Biochemist: The target is a DUF2158 domain-containing protein from Pseudomonadota: MDLKPGDIVMLKSGGQAMTVAEAGEDSAVCLWMGEEGDLFRETLPLAVLDSIAVEVDDEDDNDDLDEDEQTKVA

The starting binder is an antibody Fv: VH: EVQLVESGGGLVQPGGSLRLSCAASGFESDFYFIHWVRQAPGKGLEWLGEIFADLGFTDYADSVKGRFTISADTSKNTAYLQMNSLRAEDTAVYYCAREGYDDDSFALDYWGQGTLVTVSS VL: DIQMTQSPSSLSASVGDRVTITCRASQDISSRLAWYQQKPGKAPKLLIYSADKLQSGVPSRFSGSGSGTDFTLTISSLQPEDFATYYCQQQKYSKNTFGQGTKVEIK

The predicted pose of the binder on its target:
Amino acid sequence: MDLKPGDIVMLKSGGQAMTVAEAGEDSAVCLWMGEEGDLFRETLPLAVLDSIAVEVDDEDDNDDLDEDEQTKVA
Amino acid sequence: EVQLVESGGGLVQPGGSLRLSCAASGFESDFYFIHWVRQAPGKGLEWLGEIFADLGFTDYADSVKGRFTISADTSKNTAYLQMNSLRAEDTAVYYCAREGYDDDSFALDYWGQGTLVTVSS
Amino acid sequence: DIQMTQSPSSLSASVGDRVTITCRASQDISSRLAWYQQKPGKAPKLLIYSADKLQSGVPSRFSGSGSGTDFTLTISSLQPEDFATYYCQQQKYSKNTFGQGTKVEIK
């Protein structure tokens, strides 16, 4: 798993999506926002993380939907 | 070597605004938090807030939330503290400090020299 | 928010004394605690991180211990340059709060 700053991850057990701040060889610093908007971070082993792809708008017709990421975690 | 230099302190009237800068140099990594911490005369350290400079995530102490805003310009390696609606109790020396991640450490390993802000009529 | 309470607020000791400062967190913070030294007119300096790990360049007479809610900074043999105020800070929860400080005076 090749992680970069800004990538979205979650624990393999599920739960809140997190943003990668820095990725090392065996671990990554992950950021997330708490329920009150508090900023948390933790160093987590890569072995417990899954990356999450950010889905792009795939509409073919004219629409007025702006591209906003709905899976992004602060 | 890592250095942090605060600037922009001075005298301001109550209700006024002031912007402080924290210029960083010598960092080998682009991935760090900058914290703002103040110390009123004769008092202890008060944490004000933080920014993850590269991605712009912020958090604030309740005492300043809504009045203070932290931002960063990574092209200049500089963080900013915008202070609005200043009060006499905001009089303090303002420090910026870096948080690194080495060895699961999230401690403030580098500090600037501080800049004095005086809020007085 | 997490409250950090230091004890004592001040103390006086002689060169060579063993000095102990305590810090109590209002909630369990595991080992996410740092200790800082601040001399008059200077910025704080990191001494101990992760409760018991010595920062590079800090003399070995400084040590930290504890986990959970109760933490201790020890200076095994006080030196004249150790006259300063010492602060603890928790970093497990957001709002990275500091203790109120402990002033160490040299007789």
């Amino acid at each position: 798993m090749d992680l970069k700053p800004g990538d979205i991850v979650m624990l393999k057990s599920g739960g809140q999506a997190m943003t990668v701040a820095e990725a090392g060889e065996d671990s990554a610093v992950c950021l997330w926002m708490g329920e009150e908007g508090d900023l948390f971070r933790e160093t987590l082993p890569l072995a417990v993380l899954d990356s999450i792809a950010v889905e792009v708008d795939d509409e073919d017709d004219n629409d007025d939907l702006d591209e906003d990421e709905q899976t992004k975690v602060a | 070597e890592v250095q942090l230099v605060e600037s922009g302190g001075g005298l301001v009237q109550p209700g006024g605004s002031l912007r402080l800068s924290c210029a960083a140099s010598g960092f080998e990594s682009d991935f760090y938090f900058i914290h703002w911490v103040r110390q009123a005369p004769g008092k202890g350290l008060e944490w004000l807030g933080e920014i993850f400079a590269d991605l712009g995530f912020t958090d604030y102490a309740d005492s300043v939330k809504g009045r203070f805003t932290i931002s960063a310009d990574t092209s200049k390696n500089t963080a900013y503290l915008q202070m609005n609606s200043l009060r006499a109790e905001d009089t303090a020396v303002y420090y910026c400090a870096r948080e690194g991640y080495d060895d699961d450490s999230f401690a403030l390993d580098y500090w600037g020299q501080g800049t004095l802000v005086t809020v007085s009529s | 928010d997490i409250q950090m309470t230091q004890s004592p607020s001040s103390l006086s000791a002689s060169v060579g004394d063993r000095v102990t400062i305590t810090c109590r967190a209002s909630q369990d913070i595991s080992s996410r605690l740092a200790w800082y030294q601040q001399k008059p007119g200077k910025a704080p300096k990191l001494l101990i991180y992760s409760a018991d790990k010595l920062q590079s360049g800090v003399p070995s007479r400084f040590s930290g211990s504890g986990s959970g809610t109760d933490f201790t900074l020890t200076i095994s043999s006080l030196q004249p340059e150790d006259f300063a105020t010492y602060y603890c800070q928790q970093q497990k929860y957001s709002k990275n709060t500091f203790g109120q400080g402990t002033k160490v005076e040299i007789k």

Where do they meet?

Structural biologist: Mainly on the target's strands, where Val29, Leu31 and Leu39 lie among charged Glu22, Asp38, Arg41 and Glu42. Antibody residues carry H: or L: and are numbered sequentially along each chain; target residues have no prefix. Every structure and binding outcome here is computed, not measured.

Biochemist: H:Tyr101, in CDR-H3, rests against Glu22 and Val29. How does H:Tyr101Gly affect recognition?

Structural biologist: Predicted recognition is essentially unchanged. Glycine only grazes Glu22 and contacts shift elsewhere, so the ring seems dispensable.

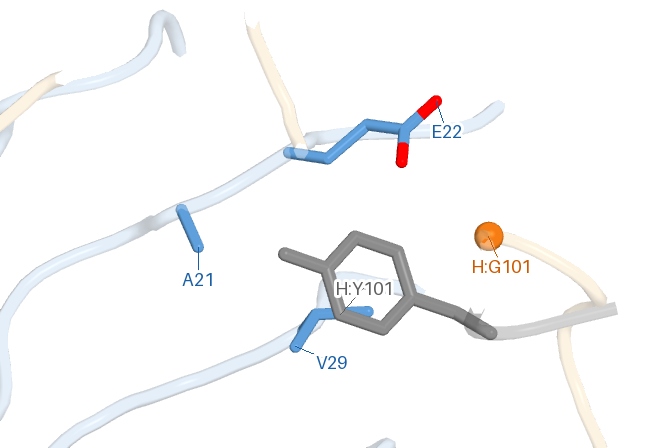
H:Tyr101Gly beside Ala21, Glu22 and Val29, with the old side chain gray, the new orange and target residues blue. Only one of the repeated predictions is pictured each time, with dashes for its possible hydrogen bonds; only those that persist from model to model count as bonds in the text.

Biochemist: H:Asp104, in the same loop, hydrogen-bonds to Thr43. With H:Asp104Ser, is binding predicted to drop?

Structural biologist: No, it should stay level. Serine makes no lasting contact, suggesting that bond contributes little.

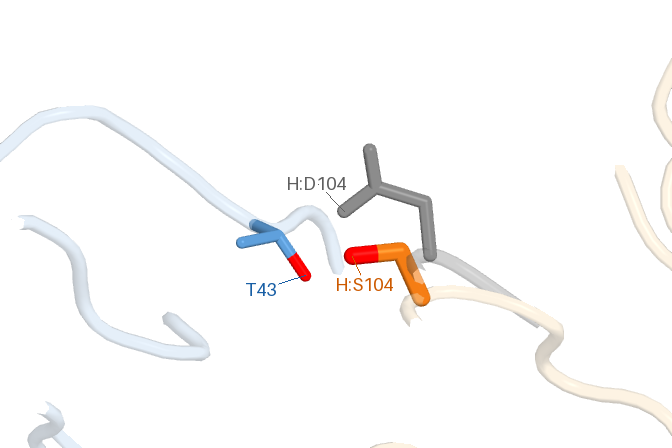
H:Asp104Ser beside Thr43.

Biochemist: H:Leu55, in CDR-H2, just brushes Gly6 and Thr19. Is H:Leu55Phe a gain, a loss or neutral?

Structural biologist: Neutral, by prediction. The ring settles against Pro5 and Gly6, but extra hydrophobic bulk there apparently adds little.

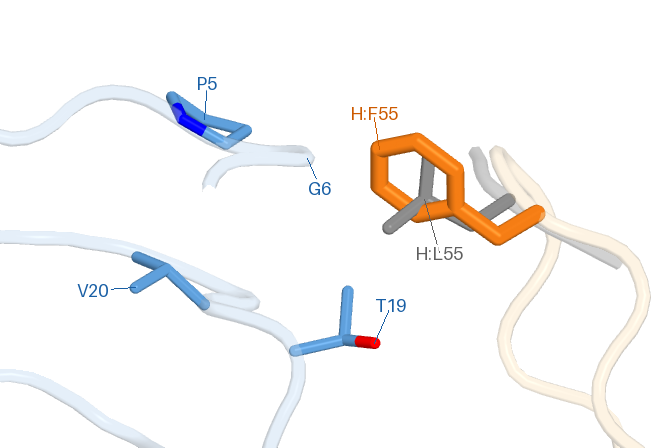
H:Leu55Phe with Pro5, Gly6, Thr19 and Val20.

Biochemist: Back to the tyrosine against Glu22 and Val29. Does H:Tyr101Glu improve recognition?

Structural biologist: No, predicted recognition is about the same. The variant's pose is too uncertain to read contacts from.

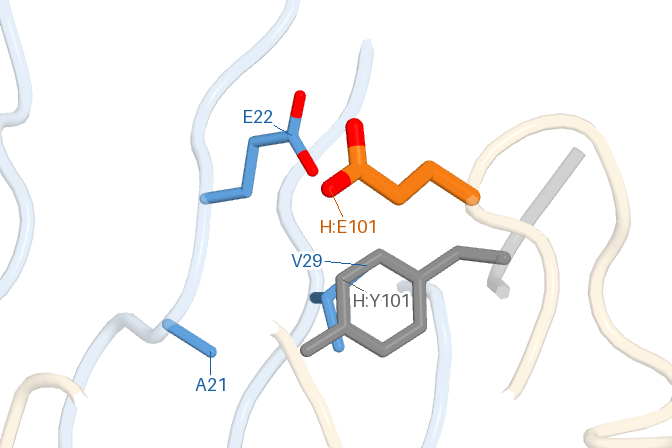
H:Tyr101Glu, overlaid on the earlier pose, near Ala21, Glu22 and Val29.

Biochemist: And what does H:Tyr101Leu do at that spot?

Structural biologist: Predicted recognition improves, making this the best design so far. Leucine lies against Glu22, and H:Phe57 now reaches Met33. Since glycine and glutamate bring no gain, a compact hydrophobic side chain may fit best.

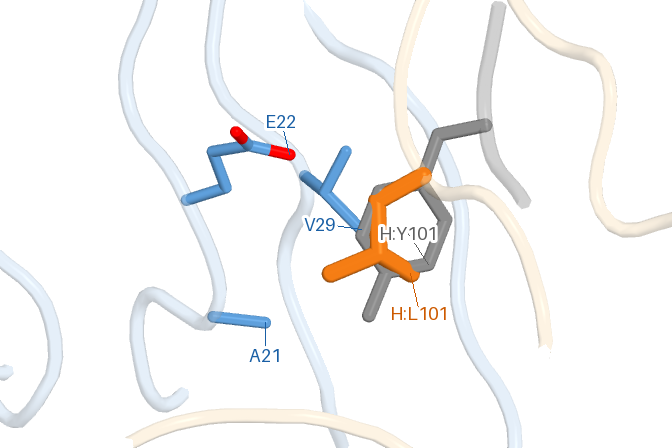
H:Tyr101Leu with Ala21, Glu22 and Val29.

Biochemist: H:Phe31 touches Pro5, H:Phe106 covers Val29 and Arg41, and L:Asn96 skims Arg41. Suppose we add H:Phe31Leu + H:Phe106Tyr + L:Asn96Asp. Does binding fall?

Structural biologist: No, it is predicted to hold level, so these edits are left behind. The tyrosine hydrogen-bonds to Thr43 but leaves Val29, H:Leu31 loses Pro5, and L:Asp96 still only skims Arg41. Gains and losses may cancel.

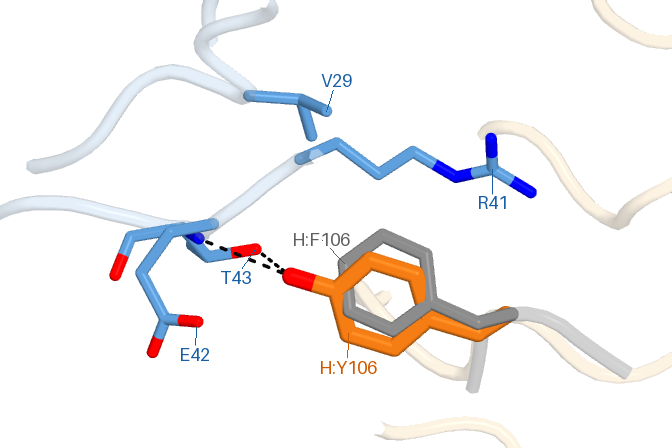
H:Phe106Tyr with Val29, Arg41, Glu42 and Thr43.

Biochemist: L:Ser94, in CDR-L3, hydrogen-bonds to Asp38. How would you label L:Ser94Pro?

Structural biologist: A predicted gain, and it carries forward. Proline gives up the bond but nestles against Asp38, Leu39 and Phe40. Broader nonpolar contact, and perhaps a stiffer loop, probably outweigh the loss.

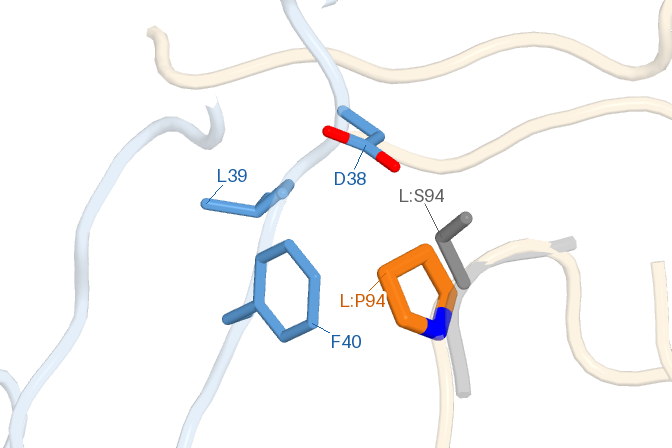
L:Ser94Pro with Asp38, Leu39 and Phe40.

Biochemist: H:Phe33 contacts Leu31, Leu39 and Arg41; H:Phe57 contacts Thr19, Leu31, Met33 and Leu39; L:Asn96 is just within reach of Arg41. Does H:Phe33Leu + H:Phe57Leu + L:Asn96Phe improve recognition?

Structural biologist: Yes, predicted recognition improves, and all three join the best design so far. H:Leu33 keeps Leu31, H:Leu57 keeps Met33 and Leu39, and L:Phe96 lies against Arg41. H:Phe52 and H:Leu55 now press on Thr19. Smaller side chains may let the surfaces settle together, but no single edit can take the credit.

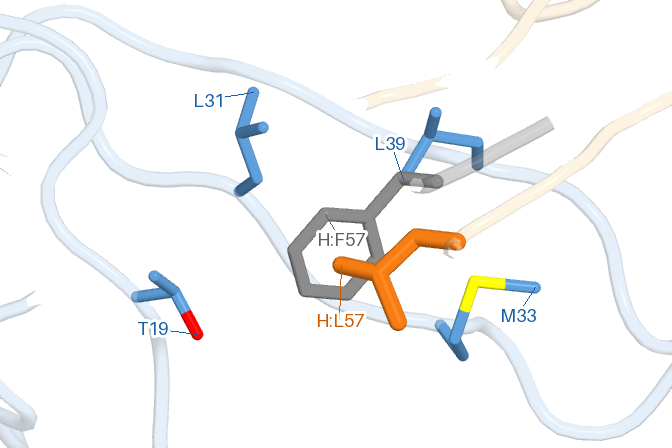
H:Phe57Leu with Thr19, Leu31, Met33 and Leu39.

Biochemist: H:Ser29 grazes Pro5. H:Asp59 hydrogen-bonds to Leu39's backbone, despite sitting near the like charge of Asp38. H:Phe106 covers Val29 and Arg41. What is the effect of H:Ser29Gly + H:Asp59Leu + H:Phe106Tyr?

Structural biologist: Predicted recognition suffers badly, and no reliable pose emerges. Leucine's side chain cannot make that backbone bond, and the tyrosine was tolerated in another combination, so I suspect H:Asp59Leu. None of these edits is isolated, though.

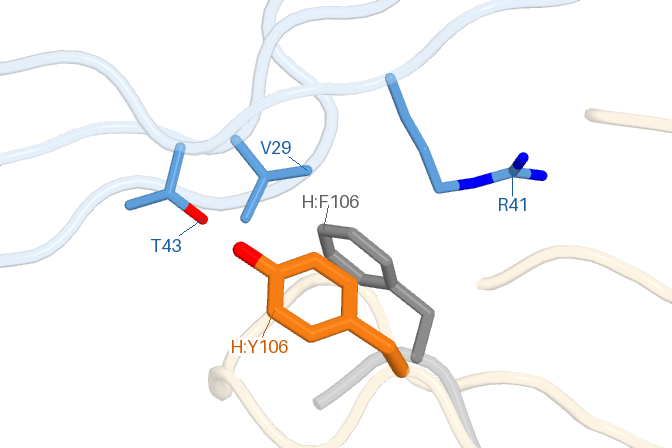
H:Phe106Tyr, overlaid on the earlier pose, near Val29, Arg41 and Thr43.

Biochemist: H:Leu55 now leans on Thr19. Would H:Leu55Lys weaken binding?

Structural biologist: No, binding is predicted to rise, and the lysine stays. It spans Gly6 and Thr19, while H:Leu57 gains Leu31 and H:Leu101 gains Val29. Unlike phenylalanine, it offers flexible reach and a positive tip, which may suit this acidic target, although no salt bridge from it appears.

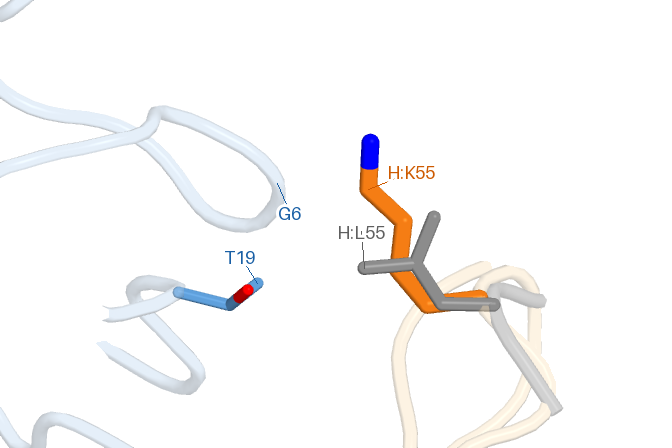
H:Leu55Lys with Gly6 and Thr19.

Biochemist: In this design H:Leu33, in CDR-H1, only lightly touches Leu39 and Arg41. Is H:Leu33Ser a gain, a loss or neutral?

Structural biologist: A large predicted loss. Serine just brushes Leu31 and Arg41, and H:Leu101 comes away from Glu22 and Val29. Hydrophobic bulk here may support the surrounding loops more than its direct contacts suggest.

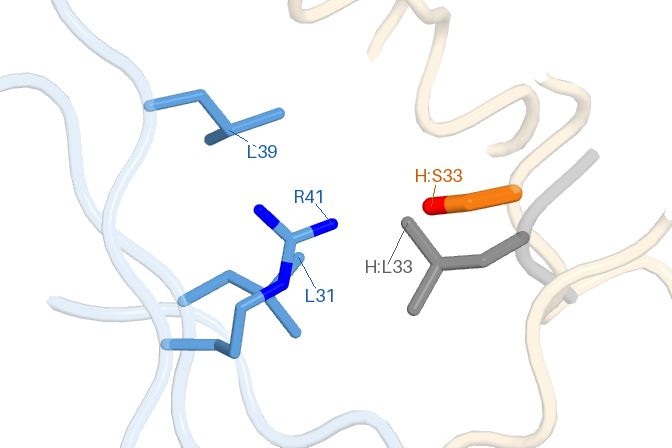
H:Leu33Ser with Leu31, Leu39 and Arg41.

Biochemist: H:Asp102, in CDR-H3, sits near the like-charged Glu22. Does H:Asp102Glu help recognition?

Structural biologist: No, predicted recognition is about level. Glutamate makes no steady target contact, so that repulsion probably costs little.

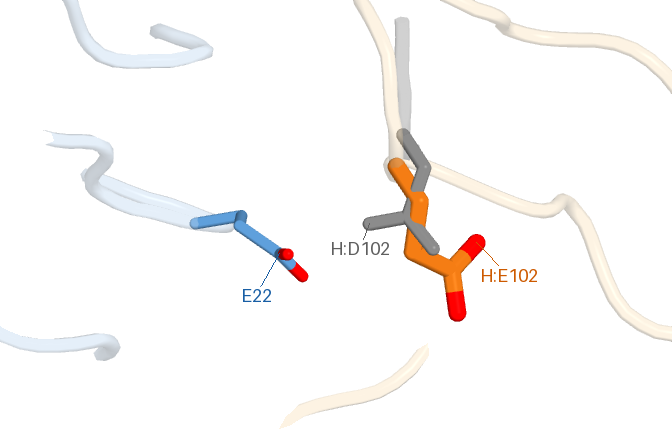
H:Asp102Glu near Glu22.

Biochemist: H:Ser29, in CDR-H1, is still grazing Pro5. What does H:Ser29Phe do?

Structural biologist: Predicted recognition improves, giving a new best design so far. The ring has no stable target contact, so its own contacts don't explain this. H:Lys55 now hydrogen-bonds to Gly6's backbone and reaches Ile8, though H:Leu101 loses Val29. The effect may be indirect, through loop shape.

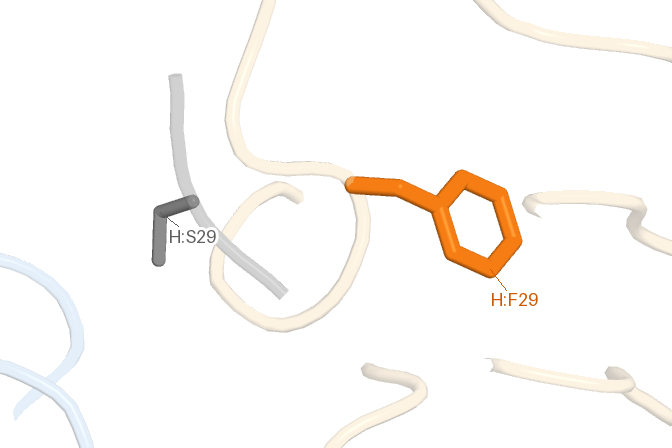
H:Ser29Phe, with the old binder overlaid on the new pose and no target residue close enough to draw.

Biochemist: H:Asp54, in CDR-H2, makes glancing contact with Gly6. Assume H:Asp54Gln. Is binding predicted to drop?

Structural biologist: Yes, sharply. Glutamine gains a hydrogen bond to Gly6's backbone, but H:Phe31 loses Gly6 and H:Lys55 loses Ile8. The longer side chain may disturb its neighbours, though these shifts hardly explain so large a fall.

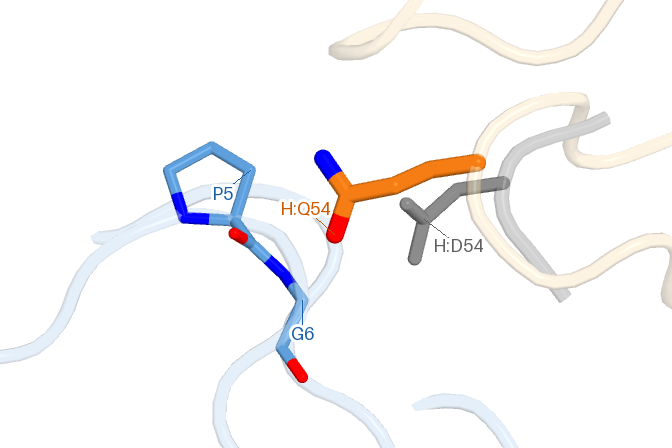
H:Asp54Gln with Pro5 and Gly6.

Biochemist: H:Leu57, also in CDR-H2, sits against Leu31, Met33 and Leu39. How would you label H:Leu57Ser?

Structural biologist: A large predicted loss. Serine only skims Met33 and Leu39, and H:Lys55 and H:Phe106 lose Ile8 and Glu42 respectively. A small polar side chain probably leaves this hydrophobic patch poorly covered.

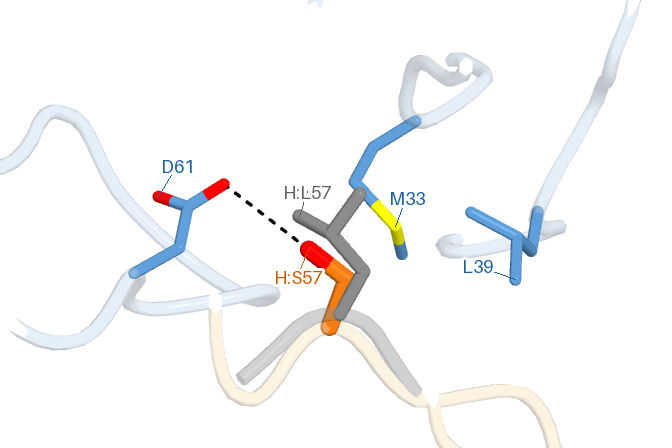
H:Leu57Ser, with the old binder overlaid on the new pose, near Met33, Leu39 and Asp61.

Biochemist: Which design is best overall?

Structural biologist: The one with H:Ser29Phe + H:Phe33Leu + H:Leu55Lys + H:Phe57Leu + H:Tyr101Leu + L:Ser94Pro + L:Asn96Phe. It is predicted to bind far better than the start, with a confidently modelled interface.

Its sequence is: VH: EVQLVESGGGLVQPGGSLRLSCAASGFEFDFYLIHWVRQAPGKGLEWLGEIFADKGLTDYADSVKGRFTISADTSKNTAYLQMNSLRAEDTAVYYCAREGLDDDSFALDYWGQGTLVTVSS VL: DIQMTQSPSSLSASVGDRVTITCRASQDISSRLAWYQQKPGKAPKLLIYSADKLQSGVPSRFSGSGSGTDFTLTISSLQPEDFATYYCQQQKYPKFTFGQGTKVEIK

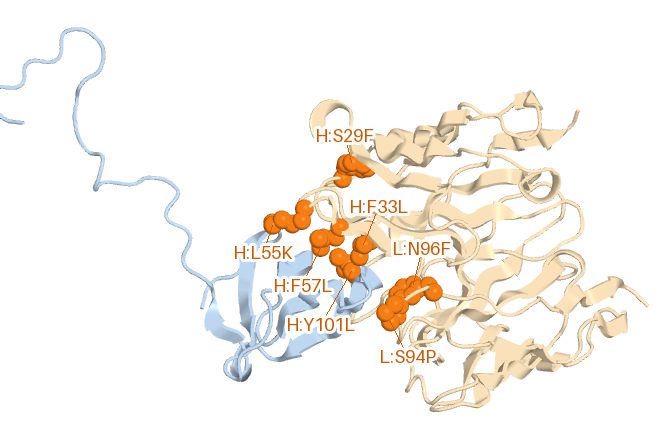
The final complex, target pale blue and binder pale orange, with side chains that differ from the start as orange spheres.

Biochemist: So what does this target want from a binder?

Structural biologist: The predictions favor hydrophobic cover over Leu31, Met33 and Leu39, from leucines at H:33 and H:57 alongside H:Phe52. They also favor leucine at H:101 by Ala21 and Glu22, proline at L:94 against Asp38 through Phe40, lysine at H:55 reaching Gly6's backbone, and phenylalanine at H:29, apparently acting indirectly.

Charged partners complete the modelled interface, though their importance is untested: H:Glu50 and H:Glu99 for Arg41, L:Lys95 for Asp38, and L:Arg32 and L:Lys92 for Glu42. H:Phe106 and L:Phe96 also lie against Arg41, while H:102 and H:104 tolerate modest changes.

The predictions argue against serine at H:33 or H:57, glutamine at H:54 and, less certainly, giving up H:Asp59's bond to the Leu39 backbone. Here, well-fitted hydrophobic side chains seem to matter more than an added hydrogen bond.